The target was a bacterial cupin domain-containing protein.

Target sequence: MVVKSIQEVPAKPVEMEGAEKVRMRLLISEEDGAPNFRMRLFEVEPGGFSPYHTHNYEHEVLILEGEGEVRGEQGSRPFARGDVVFVPPNEPHQFVNKGSGVLKFICLIPIPGKEA

Starting minibinder sequence: GYLSPDMSPAEREALRERVRAQLRALQREAQAVYEEYFALHERYEELIASASSDAERARYERELKEIQRQMKYYAQYYDERRKALLARAKFEDY

Computed backbone of the complex, before any changes:
Amino acid sequence: MVVKSIQEVPAKPVEMEGAEKVRMRLLISEEDGAPNFRMRLFEVEPGGFSPYHTHNYEHEVLILEGEGEVRGEQGSRPFARGDVVFVPPNEPHQFVNKGSGVLKFICLIPIPGKEA
Amino acid sequence: GYLSPDMSPAEREALRERVRAQLRALQREAQAVYEEYFALHERYEELIASASSDAERARYERELKEIQRQMKYYAQYYDERRKALLARAKFEDY
Repeated sequence: MVVKSIQEVPAKPVEMEGAEKVRMRLLISEEDGAPNFRMRLFEVEPGGFSPYHTHNYEHEVLILEGEGEVRGEQGSRPFARGDVVFVPPNEPHQFVNKGSGVLKFICLIPIPGKEA
Repeated sequence: GYLSPDMSPAEREALRERVRAQLRALQREAQAVYEEYFALHERYEELIASASSDAERARYERELKEIQRQMKYYAQYYDERRKALLARAKFEDY
């Protein structure tokens, strides 16, 4: 089993994917022996946002800190600390920091190429 | 241009910097378009909620569906352009 501090995992900028003011930490992955899912922590500065984009897999999200909205084809949904978000496969989405502090959320995704 | 094996380290970095600038410009353009459509979506949700007749509500609902279709079109359009730029400089897609 693996126990490690979030602080030991480096945060890397996500600027090349059309994101603004976003860093990501890959907390748990196949490198730790995980067979099915990656756990990622996103840190978004005020005024920042993830890209409005689509993936062929789902996202499961827990908001750890801050507030904002998730935007999609059916409009926007506000969120705050303690909320969870599910994004189905092939549904365009964008996470936007609408607060004055850092937005932090955990995002679980399947490991690419793992299909039932 | 595209990354090639004939490029010096300086030439490769110059190409990557140009592509980074293009990606930032593309994202700013895309975000401006998305903000306009998100505002329209919100406006029509309000119009639907306050509609005075079934006929009026049905008209607004048809307009909202068109807004959603356009949002999907632009999401795909900008995603394709972003992926093309990432490929030119062999950047990873997160």

Nothing was measured in the lab: every structure here was predicted, and every effect was judged from the computed interface.

The first candidate, F91V, left the modelled interaction about as strong as in the starting design. Phe91, in the binder's C-terminal loop, had no consistent target contact, whereas valine lay against the target's Met16. Binder Lys72 also traded target Glu73 for Pro92. The new hydrophobic contact brought no net benefit, and the starting design remained the baseline.

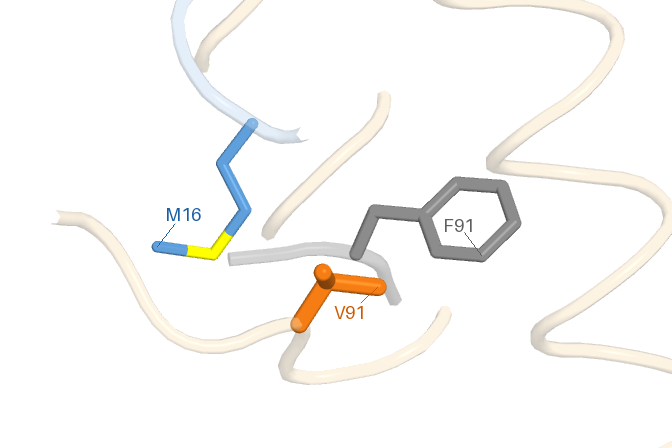
F91V beside target Met16, with the old side chain in gray, the new one in orange and target residues in blue. The close-ups each come from a single predicted structure, whose polar contacts are dashed; some don't hold up in repeat predictions, and the text doesn't count them.

D79L/L86Y underperformed the baseline in silico. Both positions lay in the binder's second helix, where Asp79 had grazed target His53 and Leu86 had rested on target Met16. The candidate could not be placed on the target with confidence. Losing the charge at 79 or crowding Met16 with a larger ring could have been responsible, and neither substitution was kept.

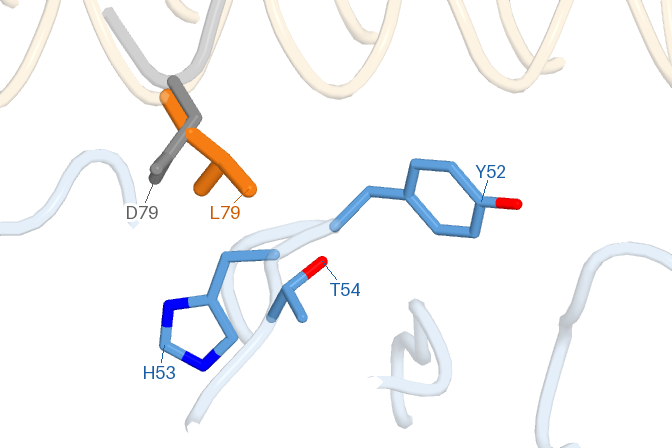
D79L near target Tyr52, His53 and Thr54, with the candidate laid onto the earlier pose.

With E35D/F91L, the predicted interaction hardly changed. In the binder's first helix, Asp35 preserved the salt bridge that Glu35 had made to target Arg71, so a shorter acid could still reach. Leu91, like the phenylalanine before it, found no lasting partner, while binder Phe38 added a contact with target Gly72. The baseline stood.

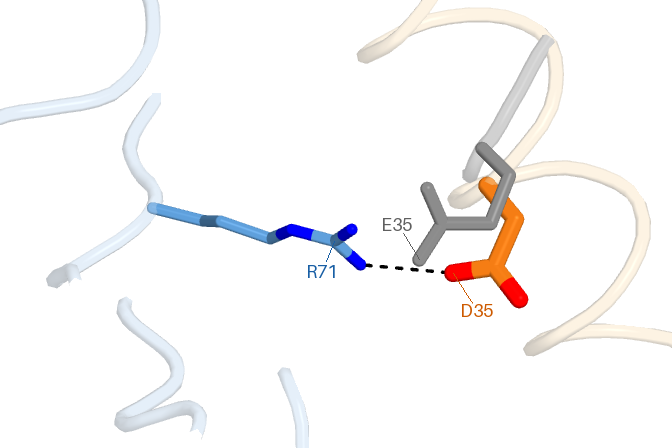
E35D next to target Arg71.

Y94K made the modelled interaction stronger and became the baseline. At the binder's C-terminus, tyrosine had packed against target Met24, while lysine only brushed target Glu17. So light a contact does not explain the gain by itself, but a flexible, positively charged side chain may have suited a target loop bearing both Glu15 and Glu17.

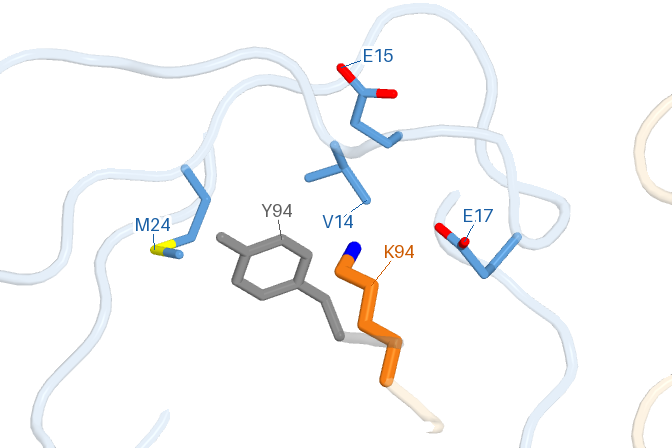
Y94K among target Val14, Glu15, Glu17 and Met24.

R24W weakened the predicted interaction and was dropped. Arg24, in the first helix, had no regular partner, and tryptophan settled against target Glu15. The added contact did not help, possibly because a bulky, neutral ring had replaced a positive charge near that acidic loop.

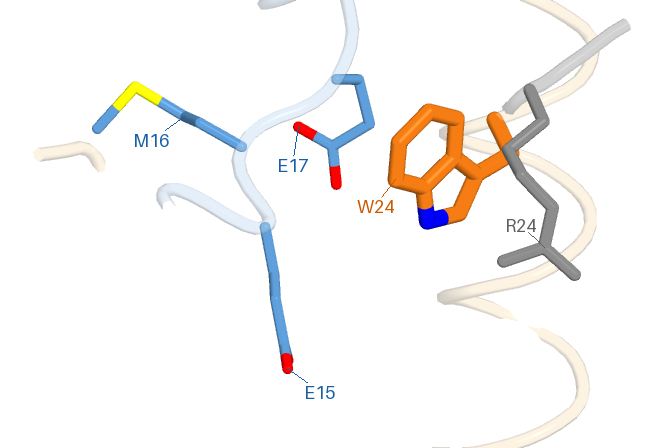
R24W beside target Glu15, Met16 and Glu17.

The conservative substitution E42D underperformed in silico, leaving the baseline in place. Neither acid at this first-helix position held a contact with the target, so the interface offered no explanation. Aspartate generally favors helices less than glutamate does, which may have mattered at this site, although the same exchange had been tolerated at position 35.

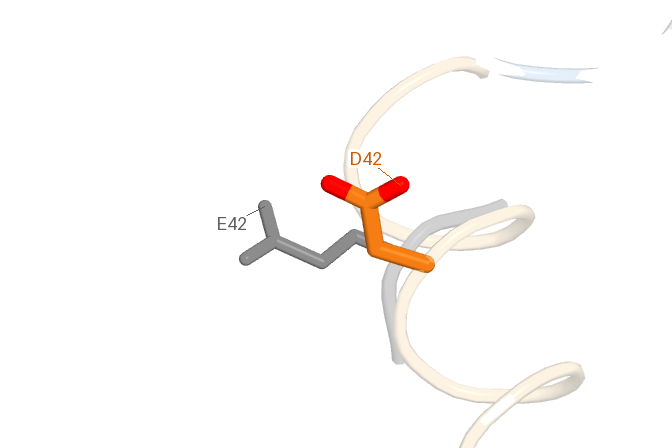
E42D, with no target residue close enough to be drawn.

Q27A performed about as well as the baseline in silico and was not adopted. From the first helix, Gln27 had lain against target Glu17 and Gly18, whereas alanine just reached Gly18. Since most of the side chain could go at no clear cost, the glutamine's packing probably contributed little.

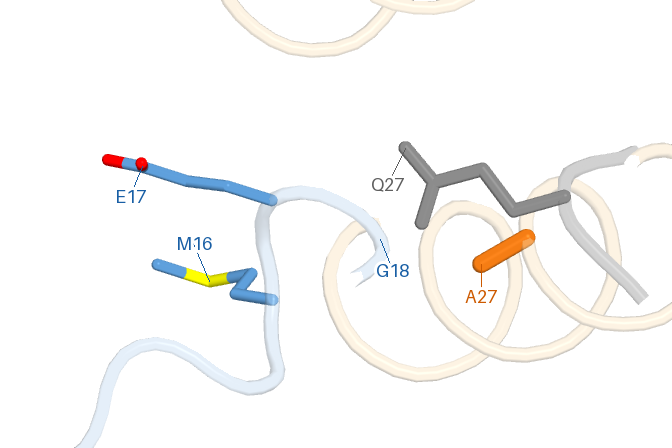
Q27A facing target Met16, Glu17 and Gly18.

Under D54P/K94Y, the modelled interaction got weaker, and the pair was discarded. Position 54, in the binder's second helix, stayed clear of the target as either residue. The restored Tyr94 exchanged lysine's light touch on target Glu17 for packing against Val14 and Phe42. The decline agreed with the earlier preference for lysine, though proline could also have affected the helix.

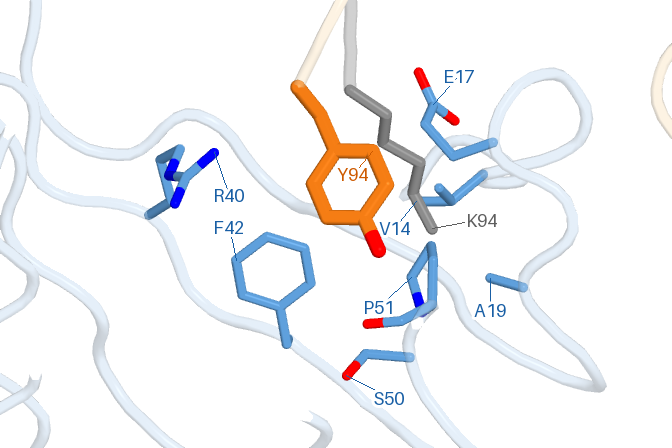
K94Y near target Val14, Glu17 and Phe42, with the old binder laid onto the new pose.

Q68E/K94Y underperformed the baseline in silico and was set aside. In the second helix, Gln68 had skimmed target Glu73 and Gln74, and glutamate now packed on Gln74. Tyr94 lay on target Val14 and Met24 and made a backbone hydrogen bond to His55. Binder Lys83 gained a hydrogen bond to the backbone of target Thr54, while binder His41 lost its bond to the backbone of Gly75. Placing an acid near Glu73 may have been unfavorable, but the return of tyrosine could account for the result on its own.

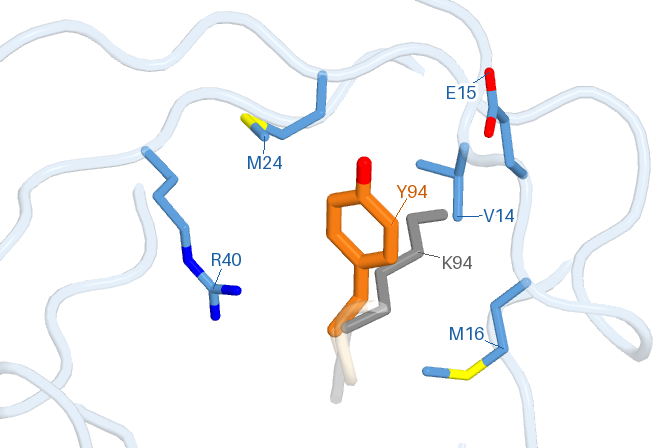
K94Y among target Val14, Met16 and Met24, with the old binder laid onto the new pose.

Q27E made the modelled interaction far weaker and was rejected. Where glutamine had rested on target Glu17 and Gly18, the glutamate candidate yielded no reliable binding pose. The two side chains are nearly the same size, and alanine had been tolerated here, so the likely cause was repulsion between the new negative charge and Glu17.

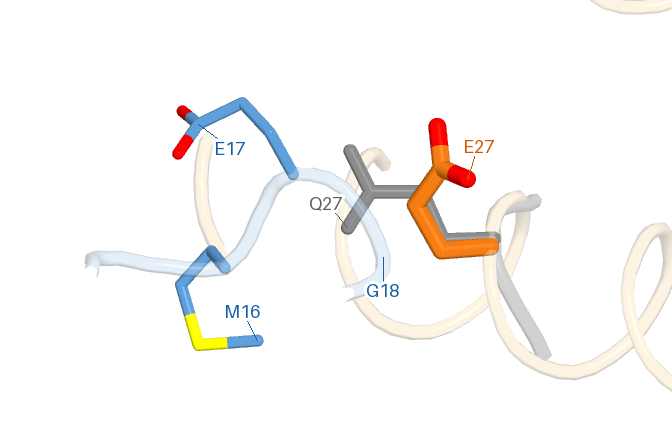
Q27E opposite target Met16, Glu17 and Gly18, with the candidate laid onto the earlier pose.

Q68R/A75F outperformed the baseline in silico by a wide margin and replaced it. Both substitutions lay in the second helix, and the binder shifted on the target. Gln68 had only skimmed target Glu73 and Gln74, but arginine packed against Gln74 and hydrogen-bonded to it. Ala75 had touched only target Tyr52, while phenylalanine spread across Tyr52, His53, Thr54 and Pro92.

The aromatic ring plausibly covered a surface that alanine had left exposed, and the long, positive arginine may have suited the neighborhood of Glu73. Neither substitution was tried alone, so the gain belonged to the pair.

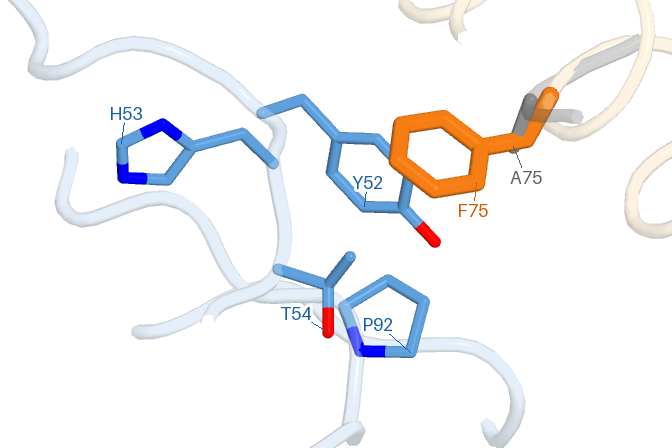
A75F against target Tyr52, His53, Thr54 and Pro92.

With Q27M/E35D, the modelled interaction grew stronger, and both substitutions were carried forward. In the baseline's shifted pose Gln27 had contacted only target Gly18, whereas methionine covered Glu17 as well. Asp35 kept the salt bridge to target Arg71. Methionine's flexible, uncharged chain could plausibly lie along the loop without repelling Glu17. E35D had earlier been part of a neutral pair, which hinted at a role for Met27 without isolating it.

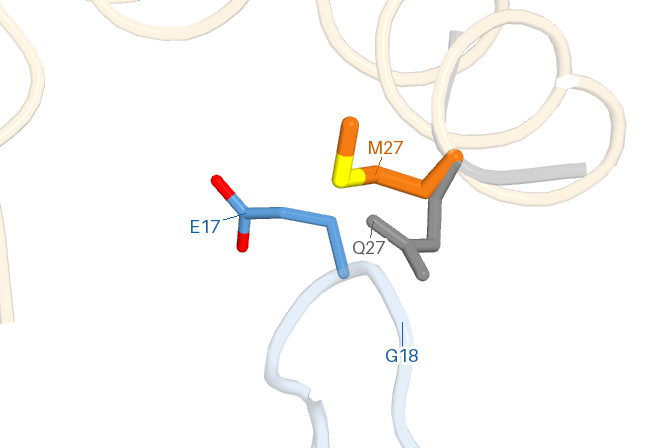
Q27M alongside target Glu17 and Gly18.

A10G/Q76M made no appreciable difference to the predicted interaction, so the baseline was retained. Position 10 in the first helix and position 76 in the second lacked persistent target contacts both before and after. Even next to the well-packed Phe75, a new hydrophobic side chain found nothing to engage.

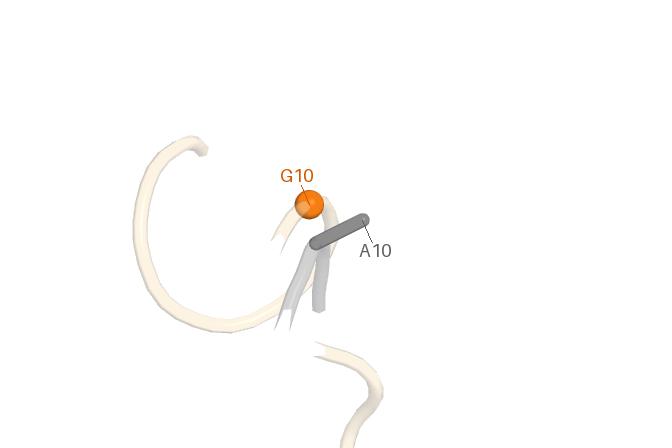
A10G, with no target residue near enough to be shown.

A32P underperformed in silico and was not kept. Neither alanine nor proline at this position had a steady contact with the target. However, proline lacks the backbone NH that a helix needs for hydrogen bonding, and it may have distorted the first helix between the binder's interface residues Gln31 and Tyr34.

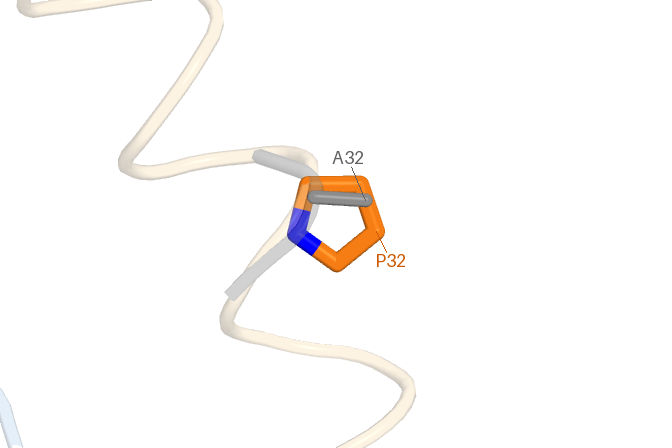
A32P, with no target residue within drawing range.

The modelled interaction became weaker with H41S/K94I, and the baseline held. His41, in the first helix, had packed on target Gln74 and Gly75 and hydrogen-bonded to the Gln74 backbone, all of which serine lost. Lys94 had by then settled on target Met16, with a backbone hydrogen bond to His55, while isoleucine merely grazed Met16, His53, His55 and Tyr57.

Binder Tyr37 also lost its hydrogen bond to the backbone of target Glu73, and binder Arg68 its bond to Gln74. A new salt bridge from binder Arg24 to target Glu17 did not make up the difference. Serine was probably too short to hold the loop around Gln74, but either substitution could have contributed.

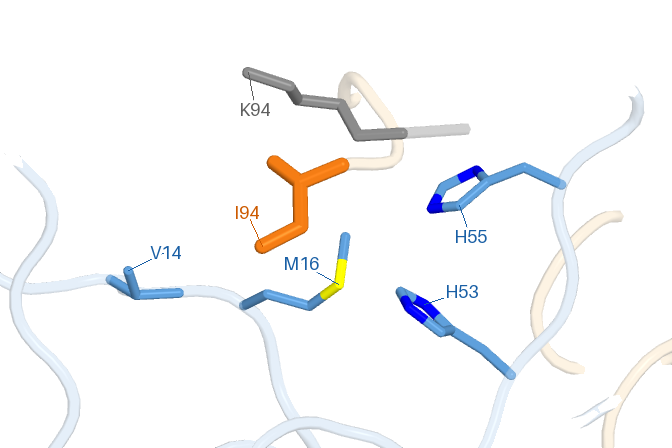
K94I near target Val14, Met16, His53 and His55.

Q70E/K72N fell far below the baseline in silico and was discarded. Position 70, in the second helix, had no stable target contact as either residue. Lys72 had lightly touched target Glu73, whereas Asn72 brushed Glu15 in a shifted pose. Such sparse contacts did not explain so large a loss. Both substitutions made the binder more negative, which may have been unfavorable near the target's acidic loops.

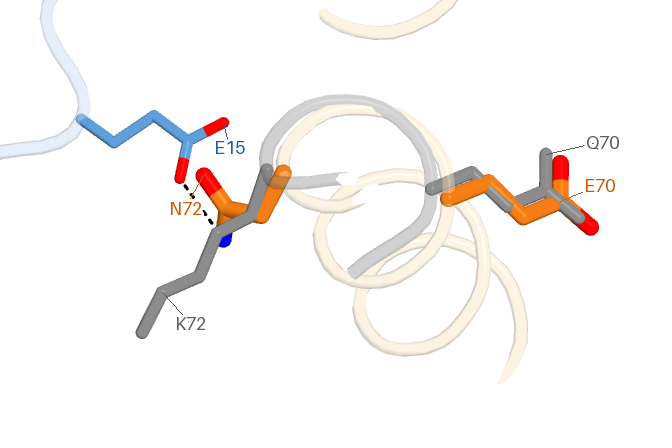
Q70E/K72N and target Glu15, with the old binder laid onto the new pose.

F38Q/R68I weakened the predicted interaction sharply and was rejected. From the first helix, Phe38 had packed against target Tyr52, Arg71, Gly72 and Gly75, while Arg68 had lain on Gln74 and hydrogen-bonded to it. No trustworthy pose emerged for the candidate. Glutamine lacks the ring's broad nonpolar face and isoleucine's side chain cannot form hydrogen bonds, so either change could have undone the interface.

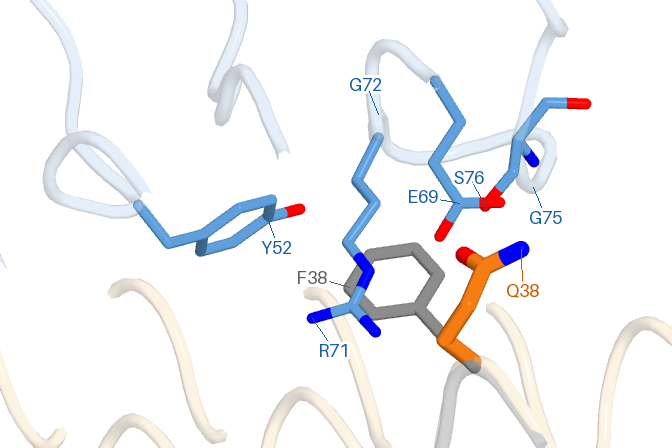
F38Q near target Tyr52, Arg71, Gly72 and Gly75, with the candidate laid onto the earlier pose.

D35Y heavily underperformed in silico and was not adopted. The salt bridge to target Arg71 disappeared, and tyrosine found no lasting contact in its place. Binder Tyr37 lost its hydrogen bond to the backbone of target Glu73, and binder Met71 came off target Tyr52. Both glutamate and aspartate had paired with Arg71, which suggested that the negative charge helped hold the surrounding interface in register.

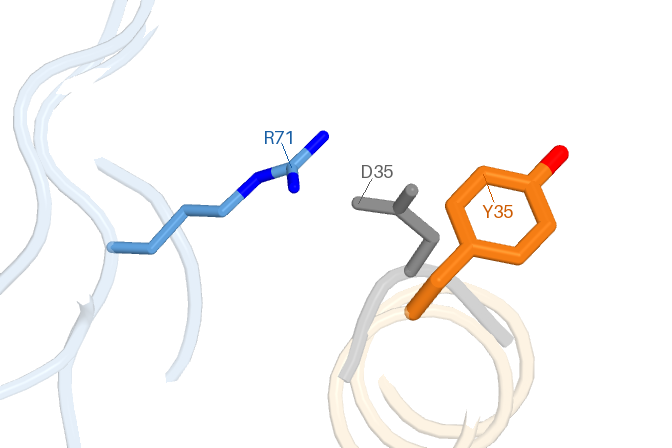
D35Y beside target Arg71.

The best design overall was the Q27M/E35D candidate, which carried Q27M/E35D/Q68R/A75F/Y94K relative to the start. It far outperformed the starting design in silico, and its interface was predicted with confidence.

Final sequence: GYLSPDMSPAEREALRERVRAQLRALMREAQAVYDEYFALHERYEELIASASSDAERARYERELKEIRRQMKYYFQYYDERRKALLARAKFEDK

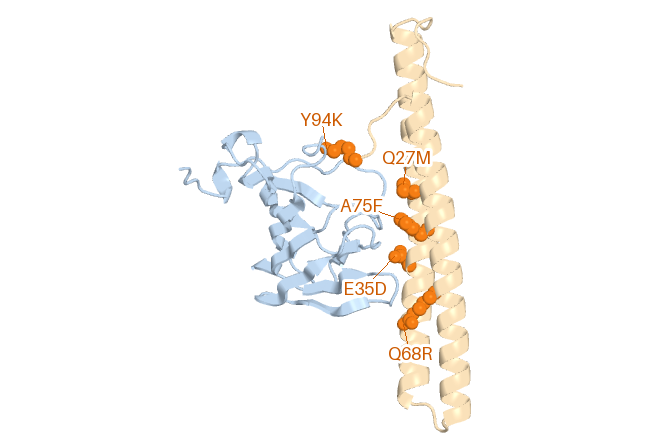
The whole final complex, with the target in pale blue, the binder in pale orange and the side chains that differ from the start as orange spheres.

The predictions favored a binder that surrounded target Tyr52 with aromatic and hydrophobic side chains: Tyr34, Phe38, Met71 and Phe75, the last also reaching target His53, Thr54 and Pro92. Beside this core, they favored an acid of either length at binder position 35 to pair with target Arg71. The target's Glu73 to Gly75 loop was held by side chains able to reach it and donate hydrogen bonds, namely Tyr37, His41 and Arg68. The support for residues 38, 41, 68 and 75 came from paired substitutions, so their individual shares remained uncertain.

At the target's Met16 to Gly18 loop, the predictions favored an uncharged residue at binder position 27, with methionine joining Leu23 against Glu17 in the best design, and lysine over tyrosine at the C-terminus. Binder Gln31 also packed on target Phe49 and hydrogen-bonded to target Gln94, though it was never varied. The computed results argued against an acid facing Glu17, loss of the acid facing Arg71, proline within the first helix, and stripping positive charge from the binder near the target's acidic loops. Added bulk at the margins, as with tryptophan at 24 or tyrosine at 94, made contacts without improving the modelled interaction.